The starting design was a 119-residue nanobody, modelled with its three CDR loops and part of its framework against the strands and a neighbouring helix of a DUF3052 domain-containing protein from Thermaceae.

Target sequence: MLTIYPIDKIPLRYGSRALVLNAPAGYLESLQAAAQGVELPRRPTVSEASCDVVEVFVRSEAELRAALPAALAALKPGGQFWIAYPRRLDNEMHRDTAWNVVFKEGLRVVTVVVLDAEWQAIRFRPIGKGKPRAR

Starting nanobody: QVQLVESGGGLVQAGGSLRLSCTASGRTSSIITVAWFRQAPGKEREFLATVLYFLGSTYYMDSVKGRFTISRDKGKNTVYLQMDSLKPEDTAVYYCTAILQEDPDPDYWGQGTQVTVSS

This is the structural model for those sequences.
């Protein structure tokens, strides 16, 4: 069974740039079928914060640590950052505090989307003292 | 729109426990994520823990994992932070914050509650 790009949860406008790292088979094809005019760079360009969406598939904390710097460097200000991981590893990831590497980059969890029986994705974004819109 | 009010802060001796509450009012059915942050004098706000409403998943900073527990009471629109084994370095103003489903970009913050841990 193939994992399908969740266009309703992670929408892409015409002309958007999306970087998807370590995607499972068929995923990029499903993205292209769901969204017109999207650029899909094959790998991050260091220092070129140009992507509207960055999504990274990881299967372990080690893979997360390896991919994170380049993935964040590719994300443009205000872009969406997603990490997809196997649902069965959820307890191990939380128990082992694997997400701390992301929290130490100044990111907070926004939401989680279940992609299918095997995968779910977490959206992260920055939060900091410079956000004067606390209500 | 949602308003958040923290309560339960106070003075406690090191090794003690305290439970903070974050009570939401307004458009509470739109909340998807609540998190706790703290700010000590002269320091930046620090992430502590978050809970997601849909899946119930929780996330913790490693500095508080095992000592702090975030939980939710849907019936009272309240999220708790149970703080055990408190240390003087936990002294700070504690804030809860929420994200709403239909407008996830802005953070909604409470006013804060003071926690002071004496040695």
């Amino acid at each position: 069974m193939l994992t399908i790009y969740p266009i309703d949860k992670i929408p892409l406008r015409y002309g958007s740039r999306a970087l998807v790292l370590n995607a499972p088979a068929g995923y990029l094809e499903s993205l292209q079928a769901a969204a017109q005019g999207v650029e899909l760079p094959r790998r991050p360009t260091v220092s070129e914060a140009s992507c509207d969406v960055v999504e990274v598939f990881v299967r372990s904390e080690a893979e997360l640590r390896a991919a994170l710097p380049a993935a964040l460097a590719a994300l443009k200000p205000g872009g969406q950052f997603w990490i997809a991981y196997p649902r069965r590893l959820d307890n191990e990831m939380h128990r082992d505090t694997a997400w701390n590497v992301v929290f130490k980059e100044g990111l907070r969890v926004v939401t989680v989307v279940v992609l299918d029986a095997e995968w779910q994705a977490i959206r992260f974004r920055p939060i900091g003292k410079g956000k004067p819109r606390a209500r | 729109q949602v308003q958040l009010v923290e309560s339960g802060g106070g003075l406690v001796q090191a090794g003690g426990s305290l439970r903070l509450s974050c009570t939401a009012s307004g458009r509470t059915s739109s909340i998807i994520t609540v998190a706790w942050f703290r700010q000590a004098p002269g320091k930046e706000r620090e992430f502590l823990a978050t809970v997601l409403y849909f899946l119930g998943s929780t996330y913790y900073m490693d500095s508080v994992k095992g000592r702090f527990t975030i939980s939710r009471d849907k019936g009272k629109n309240t999220v708790y932070l149970q703080m055990d084994s408190l240390k003087p370095e936990d002294t700070a103003v504690y804030y809860c914050t929420a994200i709403l489903q239909e407008d996830p970009d802005p953070d909604y913050w409470g006013q804060g509650t003071q926690v002071t841990v004496s040695s």

Residues are numbered sequentially along each chain, without an antibody numbering scheme. The binder's CDR2 lay against target Val109, Thr111 and Val112, its Phe47, Tyr59 and Met61 gathered around target Phe103, and its CDR3 aspartates paired with target Arg108, Arg123 and Arg125. All structures and mutation effects here were inferred from computer predictions, and none was measured.

The first mutant, p.Tyr59Glu with p.Thr97Leu and p.Tyr108Gly, was predicted to bind far more weakly than the start. No reliable pose emerged. Binder Tyr59 had nestled among target Trp99, Phe103 and Ile122, greasy surroundings for a glutamate, and binder Thr97 had hydrogen-bonded to target Arg108. Binder Tyr108 had no steady contact. Blame could not be divided among them.

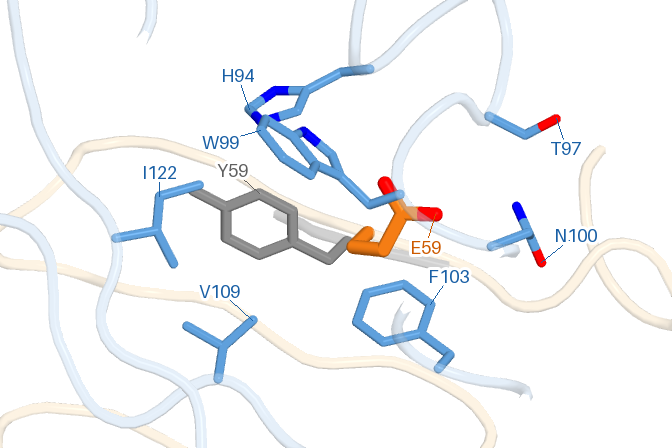
p.Tyr59Glu laid onto the earlier pose near target Trp99, Phe103 and Ile122, with the old side chain gray, the new one orange and target residues blue. Each close-up shows one of several predicted models, with close polar atoms joined by dashes; the text follows the consensus of the predictions, so the two can differ.

The computed outcome of p.Leu52Met was a greatly destabilized complex, with no dependable pose. In CDR2, leucine had rested against target Val109, Thr111 and Val112. Methionine is also hydrophobic, so its longer, unbranched shape was the likely problem.

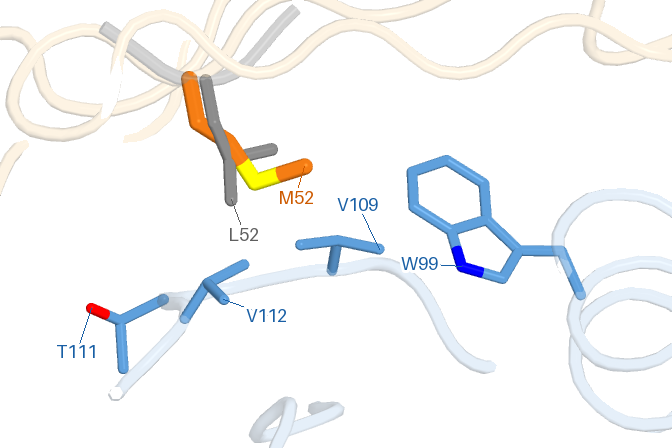
p.Leu52Met beside target Val109, Thr111 and Val112.

When p.Leu52Thr was applied, predicted binding fell steeply. The smaller, more polar threonine reached only target Val109, and the binder shifted, parting its Phe47 from target Phe103. This patch seemed to need leucine's particular bulk.

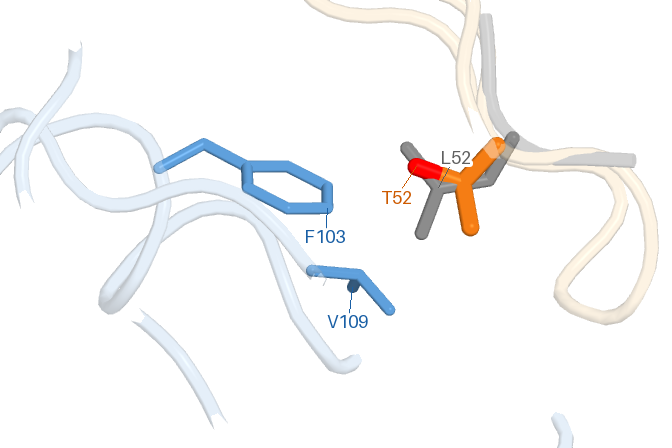
p.Leu52Thr near target Phe103 and Val109, with the old binder laid onto the new pose.

The p.Thr97Ser mutant was modelled to bind more strongly and became the working design. At the base of CDR3, serine kept threonine's hydrogen bond to target Arg108 and added another through its backbone. Shedding a methyl group may have let the arginine settle in, although salt bridges to target Lys104 and Arg123 disappeared.

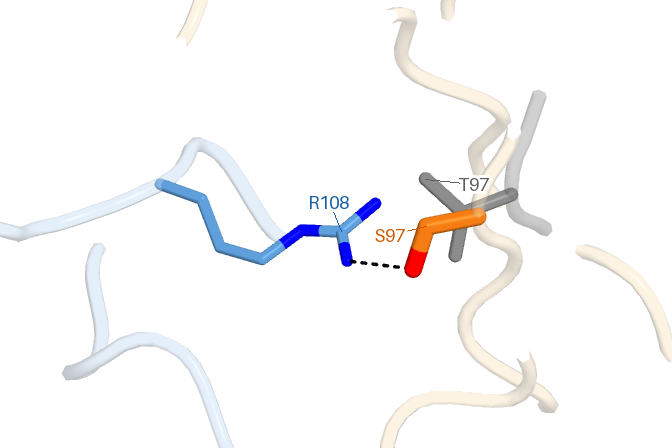
p.Thr97Ser beside target Arg108.

With p.Ala35Val, the binder was expected to bind much less tightly. This CDR1 alanine had only grazed target Arg108, and the mutant could not be placed with confidence. There may have been no room for a branched side chain.

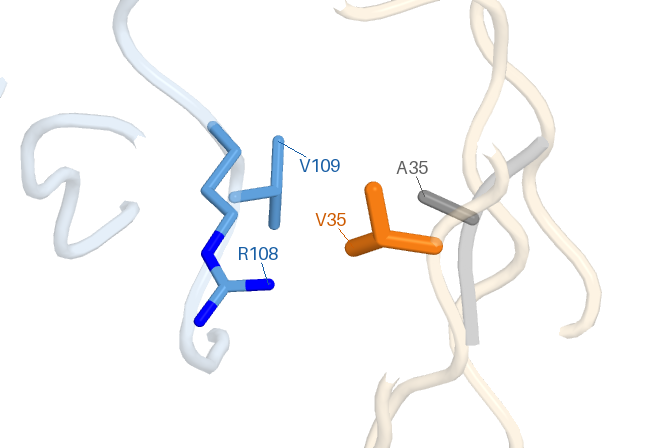
p.Ala35Val near target Arg108 and Val109.

Under p.Leu52Met, p.Ser97Tyr and p.Pro104Trp, predicted binding was far worse, and the pose uncertain. The methionine had already been damaging alone, so little could be learned about the large rings replacing binder Ser97 and Pro104, which had hydrogen-bonded to target Arg108 and Arg125, respectively.

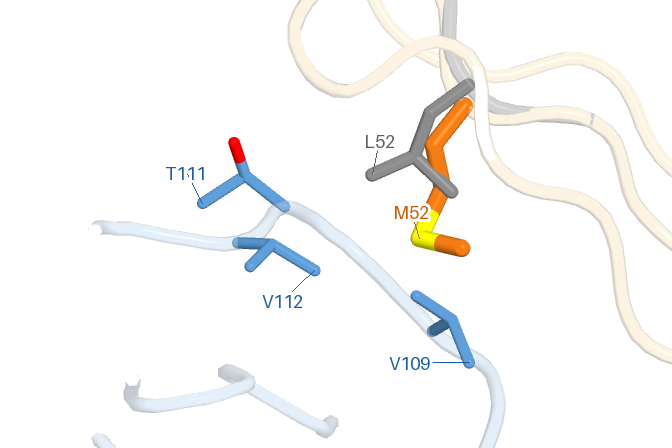
p.Leu52Met laid onto the earlier pose, with target Val109, Thr111 and Val112.

The mutant pairing p.Ile99Tyr with p.Asp107Gly was predicted to show much weaker binding. It found no convincing pose. Binder Ile99 had fitted among target Arg108, Val110 and Arg125, while binder Asp107 had formed salt bridges with both arginines. Crowding, lost charge or both could have been responsible.

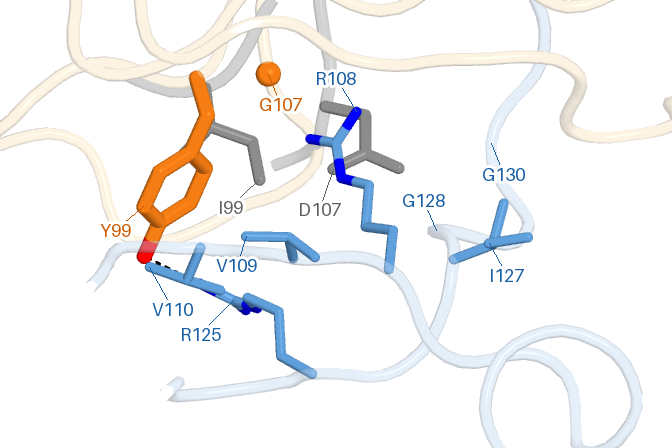
p.Asp107Gly and p.Ile99Tyr near target Arg108, Val110 and Arg125.

Together, p.Ala35Asp, p.Tyr59Phe and p.Asp107Met sharply destabilized the modelled complex. The pose shifted, and binder Phe59 met target Asn100, Phe103 and Lys104, leaving Trp99 and Ile122 behind. Neutral methionine could not keep the aspartate's salt bridges, and binder Asp35 merely brushed target Arg108, offering no substitute.

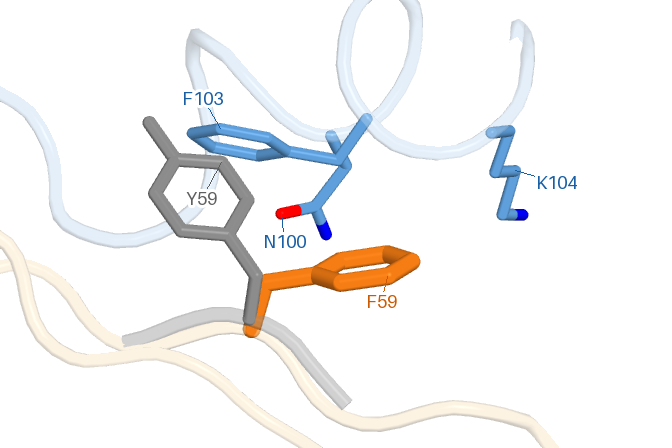
p.Tyr59Phe near target Asn100, Phe103 and Lys104, with the old binder laid onto the new pose.

Once p.Ser97Leu was introduced, computed binding dropped a long way. Leucine leaned on target Arg108 without either of serine's hydrogen bonds, and binder Ile99 lost touch with that arginine. The position apparently called for a small polar residue.

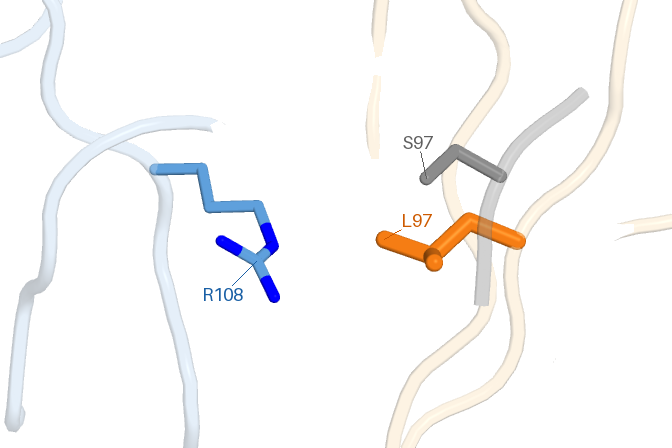
p.Ser97Leu beside target Arg108.

A mutant carrying p.Leu52Phe, p.Ile99Tyr and p.Asp107Leu was predicted to bind far more weakly than the working design. No trustworthy pose was obtained. Rings replaced two aliphatic side chains at the interface, and the charge facing target Arg108 and Arg125 vanished, leaving several possible causes.

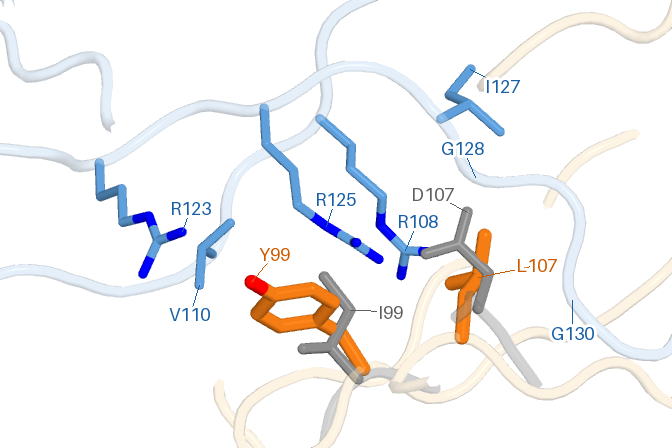
p.Ile99Tyr and p.Asp107Leu laid onto the earlier pose, near target Arg108, Val110 and Arg125.

With p.Leu55Met, p.Ser97Thr and p.Ile99Thr, the binder was expected to hold less tightly. Binder Met55 still touched target Val112, and binder Thr99 traded isoleucine's packing for a hydrogen bond to target Arg108. The restored binder Thr97 made no steady contact, consistent with the earlier preference for serine, though that did not isolate the cause.

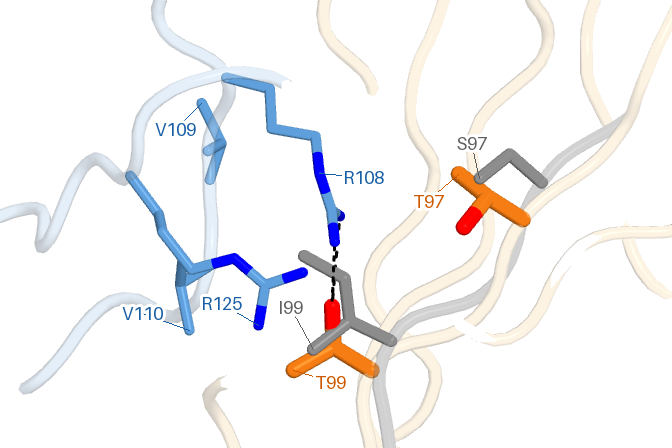
p.Ile99Thr and p.Ser97Thr near target Arg108, Val110 and Arg125.

Under p.Leu52Phe, p.Asp107Glu and p.Tyr108Phe, modelled binding was much worse. Binder Phe52 kept leucine's partners and added target Val110, a reminder that extra contact need not mean a better design. Binder Glu107 retained the salt bridge to target Arg108 but lost the one to Arg125. Binder position 108 still had no steady partner.

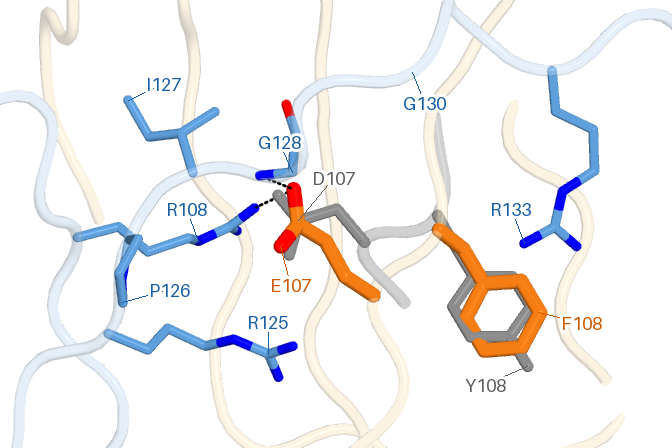
p.Asp107Glu and p.Tyr108Phe near target Arg108, Arg125 and Gly128.

The combination of p.Phe54Met, p.Glu102Tyr and p.Pro106Lys was predicted to show stronger binding, and all three were carried forward. Binder positions 54 and 102 had no steady contact before or after. Lysine, whose backbone has the amide hydrogen that proline lacks, made a backbone hydrogen bond to target Arg125, and binder Asp105 regained its salt bridge with target Arg123. CDR3 may have settled better, but no single mutation could be credited.

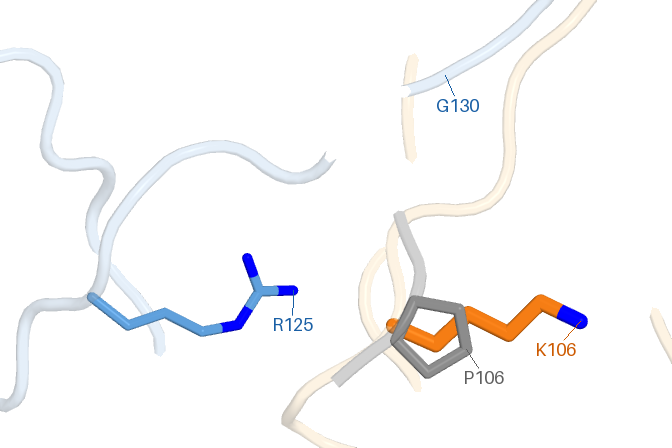
p.Pro106Lys near target Arg125 and Gly130.

Adding p.Ile32Leu and p.Gly56Asp stabilized the computed complex, and both joined the working design. In CDR1, leucine kept isoleucine's contact with target Val110 and also reached Thr111, while binder Thr33 moved its hydrogen bond from the backbone of target Val110 to that of Val109. Binder Asp56 made no steady contact. A snugger CDR1 was plausible, though the mutations were never separated.

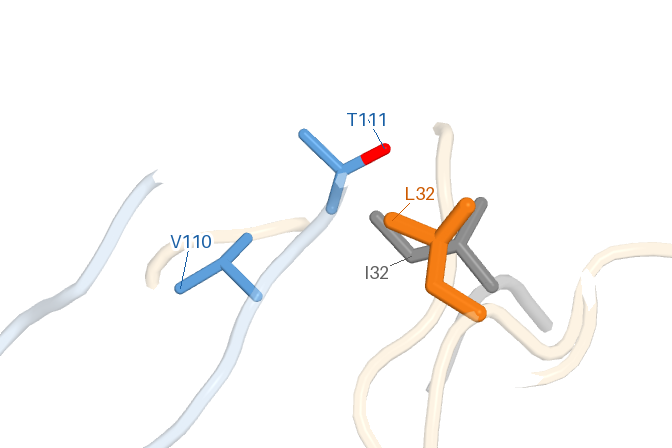
p.Ile32Leu beside target Val110 and Thr111.

When p.Met54Trp, p.Leu55Val and p.Asp107Glu were applied, predicted binding went down. In the working design, binder Met54 and Leu55 both touched target Val112, and neither replacement did so steadily. Glutamate kept both arginine salt bridges this time, so the loss may have lain in CDR2.

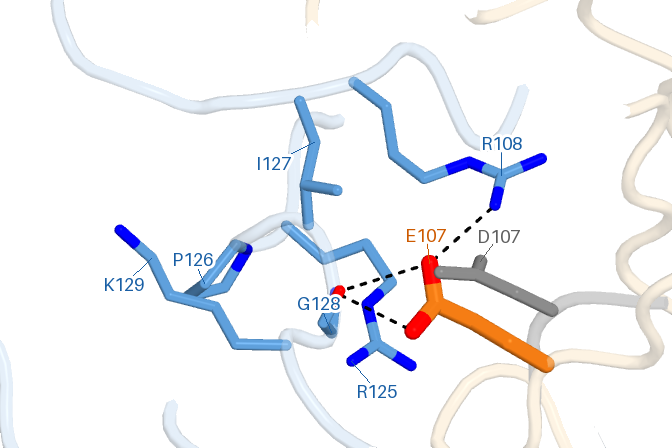
p.Asp107Glu near target Arg108, Arg125 and Gly128.

The mutant combining p.Thr33Tyr, p.Leu55Tyr and p.Asp105Gln was modelled to bind far more weakly, with no credible pose. Binder Thr33 had hydrogen-bonded to the backbone of target Val109, and binder Leu55 had covered target Val112. Tyrosines may have been too bulky there, while glutamine lacked the charge that had paired binder Asp105 with target Arg123.

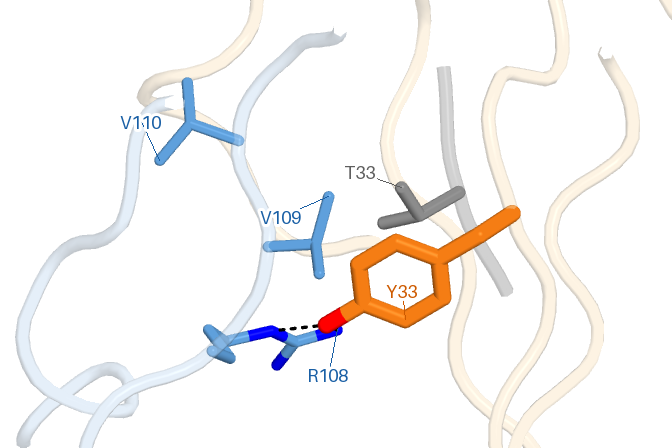
p.Thr33Tyr near target Arg108, Val109 and Val110.

With p.Ala98Tyr, the binder was expected to bind about as tightly, and the working design stood. Both residues only skimmed target Arg108, suggesting that the ring pointed away from the interface.

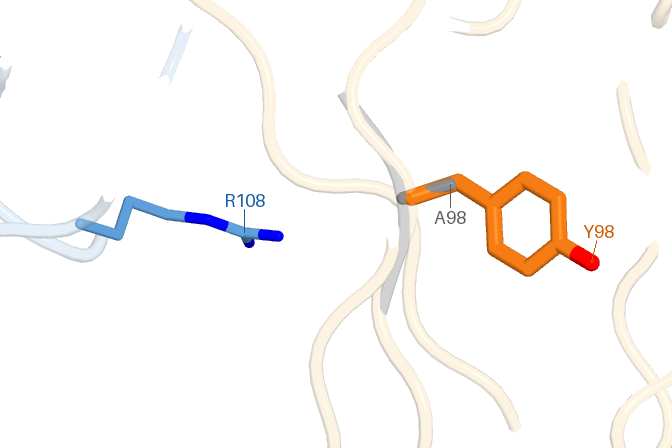
p.Ala98Tyr near target Arg108.

Under p.Ile99Thr alone, predicted binding was essentially unaffected, and the mutation was not kept. Threonine still lay against target Arg108 and Val110, and a new hydrogen bond to the Val110 backbone perhaps offset the lost contact with target Arg125.

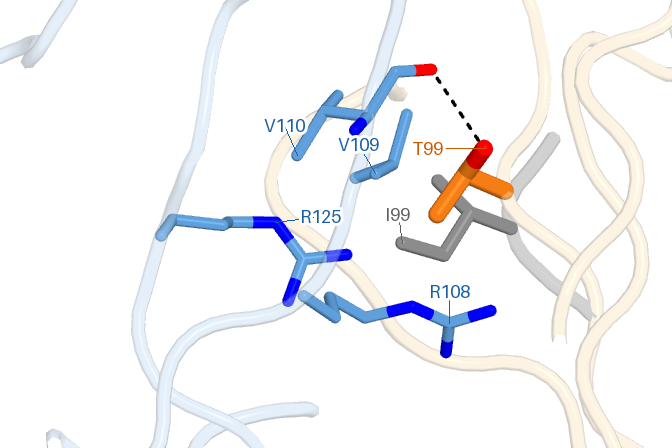
p.Ile99Thr among target Arg108, Val110 and Arg125.

The best design overall carried p.Ile32Leu, p.Phe54Met, p.Gly56Asp, p.Thr97Ser, p.Glu102Tyr and p.Pro106Lys. It was predicted to bind far better than the start, with a confidently modelled interface.

Final nanobody: QVQLVESGGGLVQAGGSLRLSCTASGRTSSILTVAWFRQAPGKEREFLATVLYMLDSTYYMDSVKGRFTISRDKGKNTVYLQMDSLKPEDTAVYYCSAILQYDPDKDYWGQGTQVTVSS

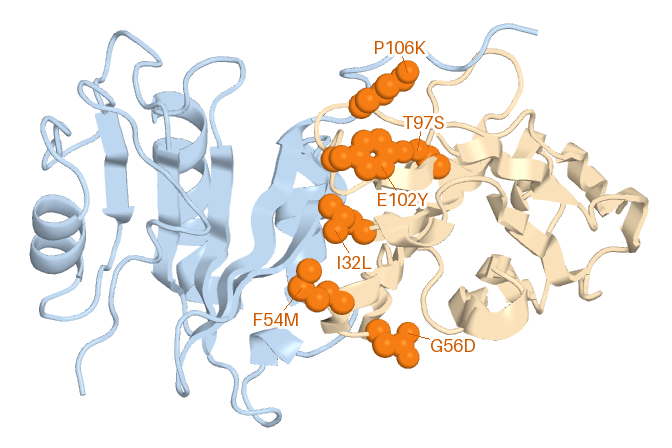
The whole final complex, with the target pale blue, the binder pale orange and side chains that differ from the start as orange spheres.

Against this target, the predictions favored well-fitted, modest side chains along the strand from Val109 to Val112. On the binder, that meant leucine at 52 above all, accompanied by Leu32, Thr33, Met54 and Leu55. The target's Trp99, Phe103 and Ile122 were covered by binder Tyr59, with Phe47 and Met61 also on Phe103, although none of these was changed alone. The target's arginines at 108, 123 and 125 were best met by serine at binder position 97, aspartates at 105 and 107, and CDR3 backbone hydrogen bonds. Binder position 98 tolerated tyrosine, and 99 accepted isoleucine or threonine.

The predictions argued against replacing binder Leu52, enlarging Ala35 or putting a bulky hydrophobic residue at 97. On the weaker evidence of combined mutations, they also discouraged removing the negative charge at binder positions 105 and 107 or introducing aromatic rings at 33, 55 and 99.